Design review of a minibinder against a Bacteroidales PIN domain-containing protein

The starting design was a 64-residue minibinder with one strand and three helices, modelled against a PIN domain-containing protein from Bacteroidales.

Starting design: VPPPPRKYIIEPFSKGRPGFADFMQVLAETFTEEEVRAVRAATPDTVAGRRLVRRLMRRAFRLL

Target: MTTDVDSLNRDVLSLLEEPDALLYMSAESVRELIVAYRNKGLCSKRWKSIEEMVVAIENDFYVKILPLKKEHMKTYAKMEMNEAQGHKDSSDHVIIAHAITEHLPLISSDTRFEFYRNQGLDLIFNRK

Predicted structure:
Amino acid sequence: MTTDVDSLNRDVLSLLEEPDALLYMSAESVRELIVAYRNKGLCSKRWKSIEEMVVAIENDFYVKILPLKKEHMKTYAKMEMNEAQGHKDSSDHVIIAHAITEHLPLISSDTRFEFYRNQGLDLIFNRK
Amino acid sequence: VPPPPRKYIIEPFSKGRPGFADFMQVLAETFTEEEVRAVRAATPDTVAGRRLVRRLMRRAFRLL
Repeated sequence: MTTDVDSLNRDVLSLLEEPDALLYMSAESVRELIVAYRNKGLCSKRWKSIEEMVVAIENDFYVKILPLKKEHMKTYAKMEMNEAQGHKDSSDHVIIAHAITEHLPLISSDTRFEFYRNQGLDLIFNRK
Repeated sequence: VPPPPRKYIIEPFSKGRPGFADFMQVLAETFTEEEVRAVRAATPDTVAGRRLVRRLMRRAFRLL
């Protein structure tokens, strides 16, 4: 039997086999990455600087960075937050608003994101 | 008329959990230097370049 990841992640693994599919990351996710690396004091073994890591997102991993615009902020301002599960992470809320506004599926393993489906989030749940 | 390519947003963090919290770190540990050079040498819009990156990302997602 393969690992539980393989059996539970079939839909996500199928998406990754589509060579024409385009992968995106919210600029808010990039901001989070920058903050995390600054806080850890990390220079990755593969990058000499945080700036090189940011460039690698598009150049080495073919993930395009989606900019944040005022329409994304308008969606964020209207959102109801998942208080029942204590979902207080404002970066997550911005990323969800970004995906809703763009009408793009969002791949995430966070079960708290299920709450936002009735607000227009197309969630592809990545089970671990 | 071919359908437009499918587009997906990925969330690199899974706060409070190991895994996506260090997505770029997992990718960096998963790719060898030779694989990184091969990706950089590939033309970004080619099917072959995307297939290489996707194979490597599948490895990373299994570690997450």

The binder's strand formed backbone hydrogen bonds with target Leu22 and Tyr24 on one side and Pro105 and Ile107 on the other. Its helices gathered around target Phe61 and Tyr62, with the third reaching target Leu16. All structures and binding outcomes described here were computed, and none was measured.

1. Binder isoleucine 9, which lay against target Tyr24, Leu66, Ala99, Leu104 and Leu106, was mutated to leucine. The variant ranked about level with the start, which remained the incumbent. Leucine traded target Leu66 for Met25 and kept the backbone bonds, suggesting that either isomer suited this hydrophobic pocket.

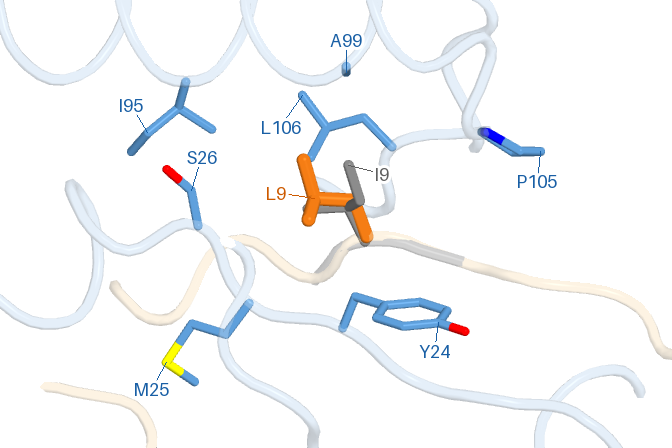
Isoleucine 9 to leucine near target Tyr24, Met25 and Leu106, with the old side chain gray, the new one orange and target residues blue. Each close-up shows one of several predicted models, with close polar atoms joined by dashes; the description keeps to bonds found in a majority of the models.

2. Binder glutamate 11, close to the like-charged target Glu32 and Asp92, became lysine. The ranking hardly moved, and glutamate stayed. Lysine formed salt bridges with both acids, but binder Lys15 lost its bridge to target Asp92, perhaps cancelling the gain.

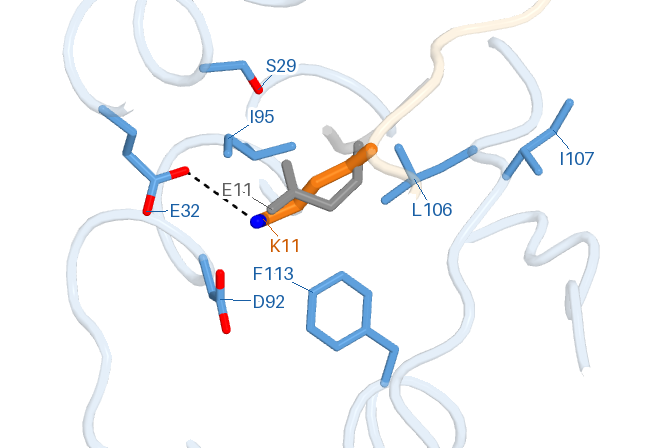
Glutamate 11 to lysine, with target Glu32, Asp92 and Phe113.

3. The binder took isoleucine 9 to leucine in the strand pocket, and proline 12 to threonine beside target Met25 and Ser29. By the model, binding was about as likely as before, and neither was kept. Threonine touched the same residues as proline and leucine still occupied the pocket, so both appeared tolerated.

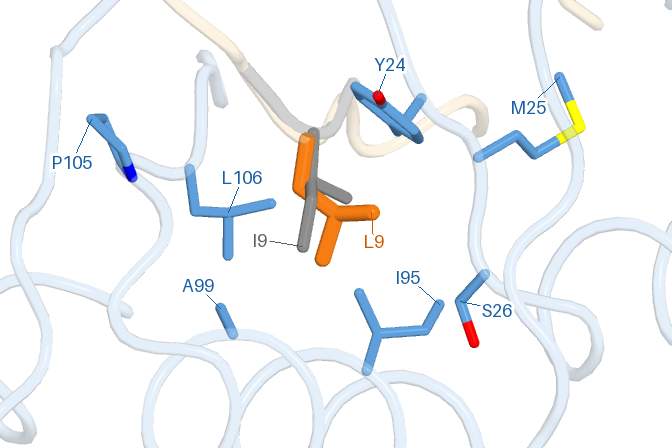
Isoleucine 9 to leucine, with target Tyr24, Met25 and Ala99.

4. Binder isoleucine 10, against target Met25, Val63 and Ile107, became tyrosine, while arginine 58, along target Leu13, Leu16 and Glu17, became tryptophan. The variant ranked worse and was dropped. It could not be placed reliably on the target, so crowding by either ring was only a possible explanation.

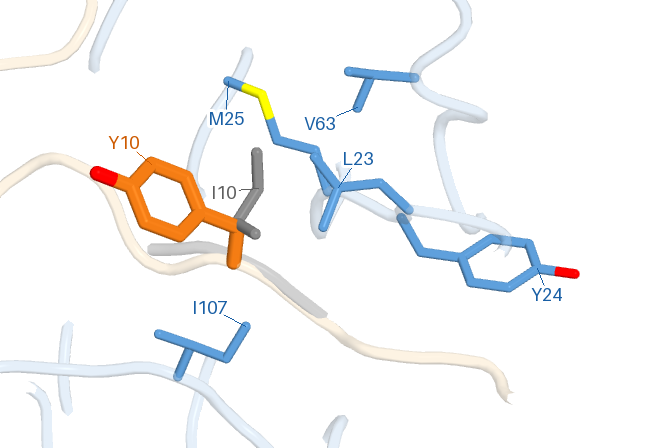
Isoleucine 10 to tyrosine, with target Met25, Val63 and Ile107.

5. Binder phenylalanine 61, resting on target Leu16 from the third helix, was mutated to alanine. The modelled interface improved, making this the incumbent. Alanine only grazed target Leu8 and Leu16, while binder Tyr8 and Ser14 gained hydrogen bonds to target Glu18 and Asn9, respectively. Removing the ring may have let the binder settle differently.

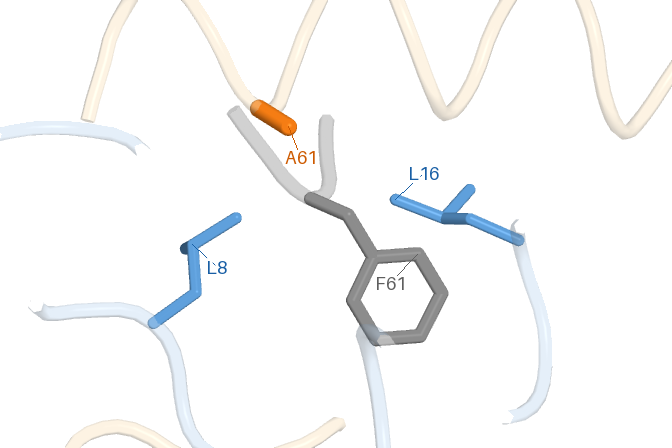
Binder phenylalanine 61 to alanine near target Leu8 and Leu16, with the old binder laid onto the new pose.

6. Isoleucine 9 to leucine, in the binder's strand, was paired with valine 53 to phenylalanine, where its third helix met target Phe61 and Tyr62. The pair ranked better, and both were carried forward. Phenylalanine kept those partners, and leucine added target Tyr24 and Met25 to its pocket contacts. Leucine's earlier neutrality hinted at a role for the ring, but neither mutation was isolated in this background.

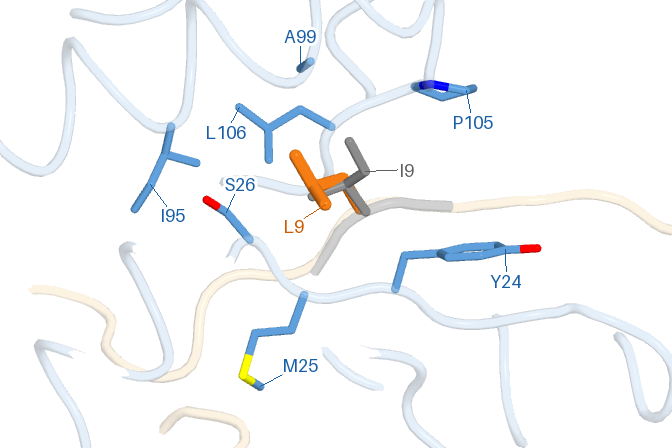
Isoleucine 9 to leucine, with target Tyr24, Met25 and Leu106.

7. In the first helix, binder phenylalanine 23, which leaned on target Val12, became valine. The model judged binding far less likely, so phenylalanine stayed. The valine scarcely reached target Val12, suggesting that a large side chain was needed to span the gap.

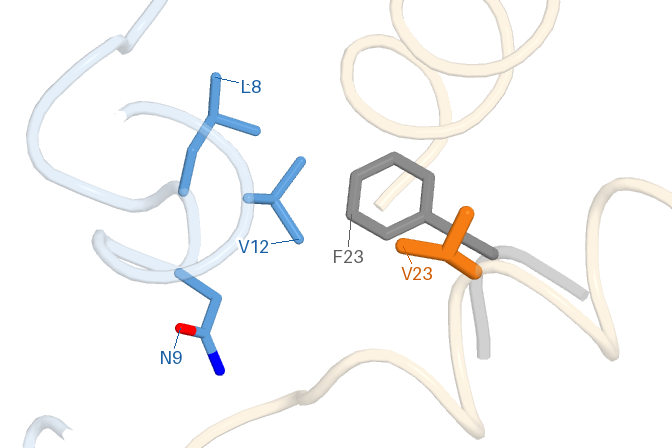
Phenylalanine 23 to valine, with target Leu8, Asn9 and Val12.

8. Binder leucine 9, in the strand pocket, became methionine, and alanine 42, just brushing target Tyr62, became valine. The modelled interface deteriorated, and both were discarded. Valine sat more fully against target Tyr62, but methionine lost target Tyr24 and Met25, possibly fitting the pocket less well than branched leucine.

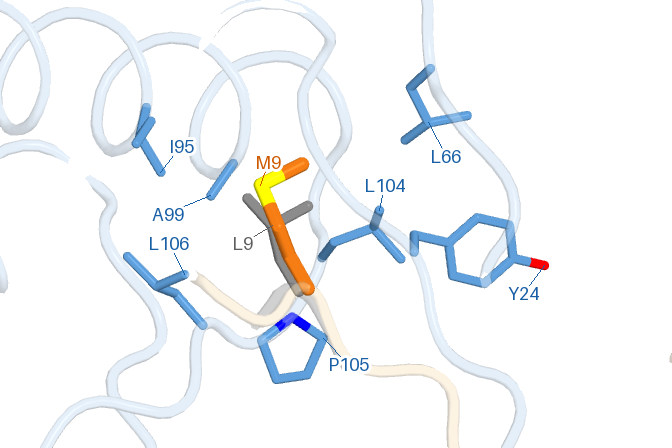
Leucine 9 to methionine, with target Tyr24, Ala99 and Leu104.

9. Binder tyrosine 8, hydrogen-bonded to target Glu18 and nestled among Ala21, Leu23, Ile107 and Ile124, became valine; binder methionine 57, touching target Leu15, became leucine. This variant ranked far worse and was set aside. Valine kept the backbone pairing but lost target Glu18, Ala21 and Leu23, and leucine made no lasting contact. Either loss of reach could have been responsible.

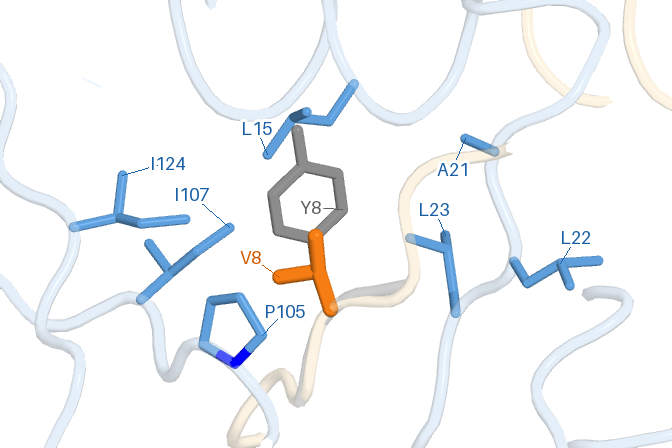
Tyrosine 8 to valine, with target Leu15, Ile107 and Ile124.

10. Binder leucine 27 became threonine, and phenylalanine 53 returned to valine; both had touched target Phe61, and the latter also Tyr62. Predicted binding became more likely, and the variant took over as incumbent. Both positions kept their partners, while binder Phe20 moved from target Phe61 to Val12 and Leu23. The smaller side chains may have allowed repacking, though neither could be credited alone.

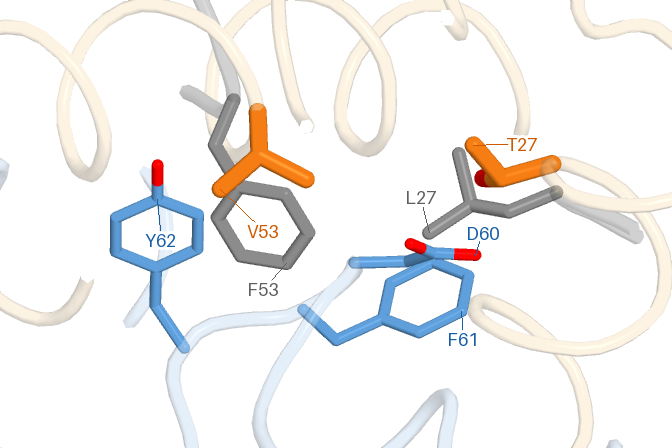
Leucine 27 to threonine and phenylalanine 53 to valine, with target Asp60, Phe61 and Tyr62.

11. Binder leucine 9, in the strand pocket, became phenylalanine, and phenylalanine 31, against target Arg46 and Phe61, became leucine. The result ranked worse, leaving the incumbent in place. The new ring reached further, to target Ile95 and His98, while binder Leu31 retained only its backbone bond to target Arg46. An overfilled pocket or the lost loop packing might have explained this.

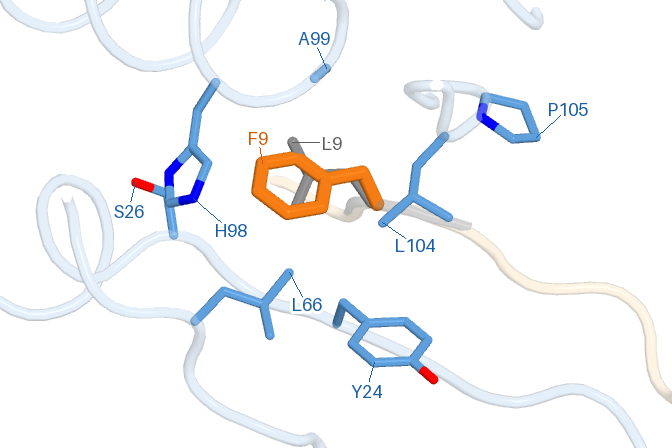
Leucine 9 to phenylalanine, with target Tyr24, Leu66 and His98.

12. In the second helix, binder valine 36, next to target Arg46, was mutated to tryptophan. The modelled interface deteriorated, and valine was retained. Tryptophan added target Asp60 and Phe61, but binder Arg40 now lay near target Arg46, so the bulk may have brought like charges together.

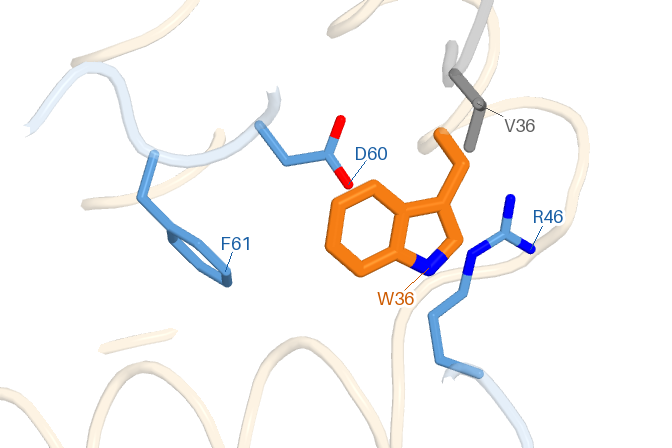
Valine 36 to tryptophan, with target Arg46, Asp60 and Phe61.

13. Binder tyrosine 8, still bonded to target Glu18 amid hydrophobic neighbours, became aspartate, and valine 53, on target Phe61 and Tyr62, became tyrosine. Binding was far less likely, by the model, and neither was kept. The new tyrosine gained a hydrogen bond to the backbone of target Phe61, but aspartate packed against target Ile107 alone. Placing a short, charged side chain in that hydrophobic site was the likelier cause.

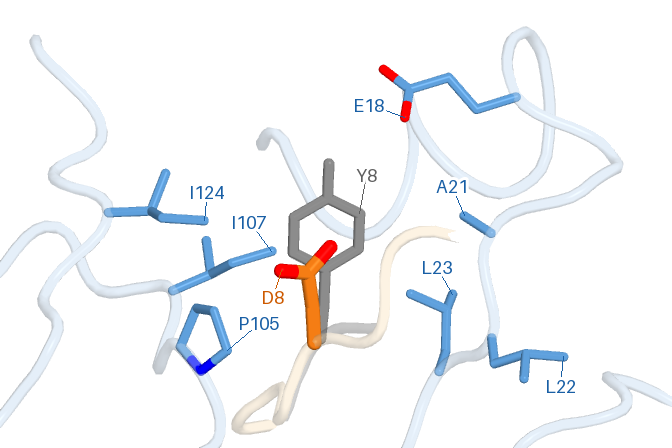
Tyrosine 8 to aspartate, with target Glu18, Leu23 and Ile107.

14. Binder valine 36, in contact with target Arg46, became glutamate. The ranking was essentially unchanged, and the incumbent stood. Glutamate formed a salt bridge with that arginine, perhaps only repaying the cost of shedding water from both charges.

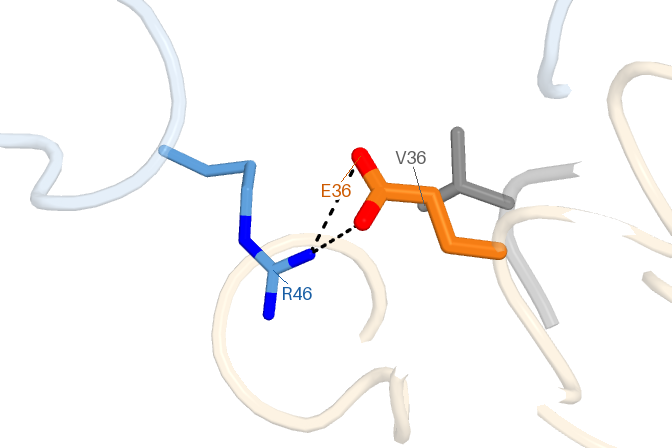
Valine 36 to glutamate, with target Arg46.

15. Binder phenylalanine 13, on target Glu32, Leu33 and Ala36, became tyrosine, and glutamine 25, hydrogen-bonded to target Tyr37 and the Cys43 backbone, became aspartate. The pair ranked worse and was dropped. Tyrosine lost target Glu32, while aspartate gained a salt bridge to target Lys40 but gave up the backbone bond, presumably because it could not donate hydrogen. Either loss could have mattered.

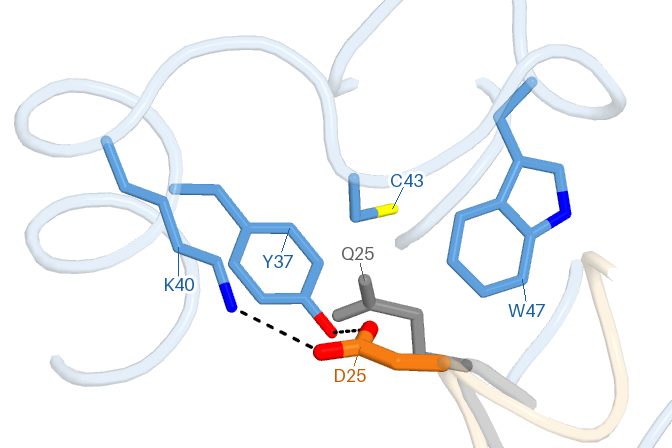
Glutamine 25 to aspartate, with target Tyr37, Lys40 and Cys43.

16. Binder threonine 43, a loop residue in faint contact with target Tyr62, was mutated to aspartate. The variant ranked better and became the incumbent. Aspartate's own contact was equally faint and did not explain the gain. Binder Pro44 now met target Tyr62, so the loop may have shifted favorably.

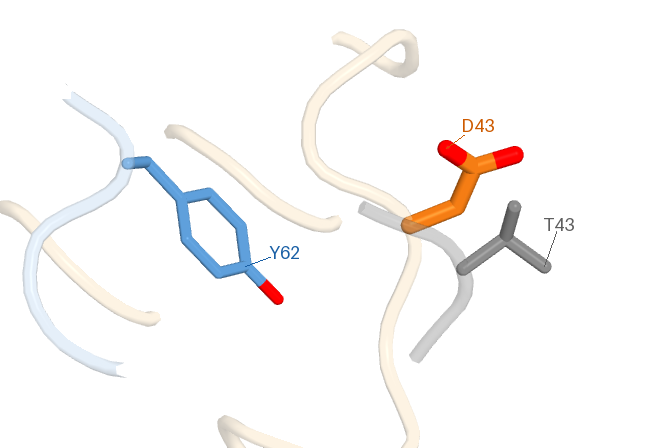
Threonine 43 to aspartate, with target Tyr62.

17. Binder glutamate 29, skimming target Cys43 and Ser44 from the first helix, became glutamine. The modelled interface was neither better nor worse, and the mutation was not adopted. A backbone hydrogen bond to target Ser44 appeared but seemingly added little.

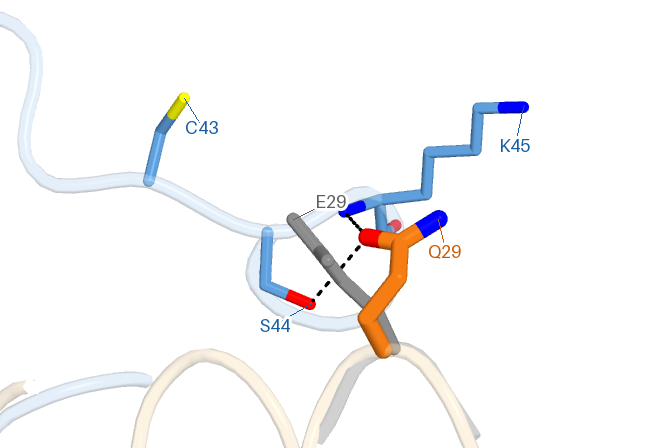
Glutamate 29 to glutamine, with target Cys43, Ser44 and Lys45.

The best design was variant 16, which ranked far better than the start and had a confidently predicted interface. It carried isoleucine 9 to leucine, leucine 27 to threonine, threonine 43 to aspartate and phenylalanine 61 to alanine.

Final design: VPPPPRKYLIEPFSKGRPGFADFMQVTAETFTEEEVRAVRAADPDTVAGRRLVRRLMRRAARLL

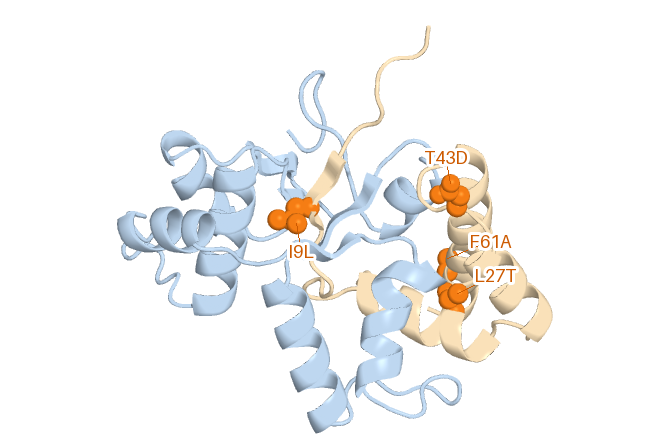
The final complex, with the target pale blue, the binder pale orange and side chains differing from the start as orange spheres.

The predictions favored a binder strand paired through its backbone with target Leu22, Tyr24, Pro105 and Ile107. On that strand they preferred tyrosine at position 8, offering both a ring and a hydrogen bond, leucine or isoleucine at 9, and isoleucine at 10. Binder position 23 appeared to need a large hydrophobic side chain to reach target Val12. The patch around target Phe61 and Tyr62 was well served by binder Phe31 alongside the modest Thr27 and Val53. Alanine at binder position 61 and aspartate at 43 each helped in isolation.

The model disfavored valine at binder position 23 and tryptophan at 36. Variants that shortened binder Tyr8, put rings at 9 or 10, or replaced Phe31 also ranked lower, although each carried a second mutation. New salt bridges from binder positions 11 and 36 brought no predicted benefit. Overall, the predictions favored keeping the aromatic anchors and fitting side chains to the available space over adding bulk or charge pairs.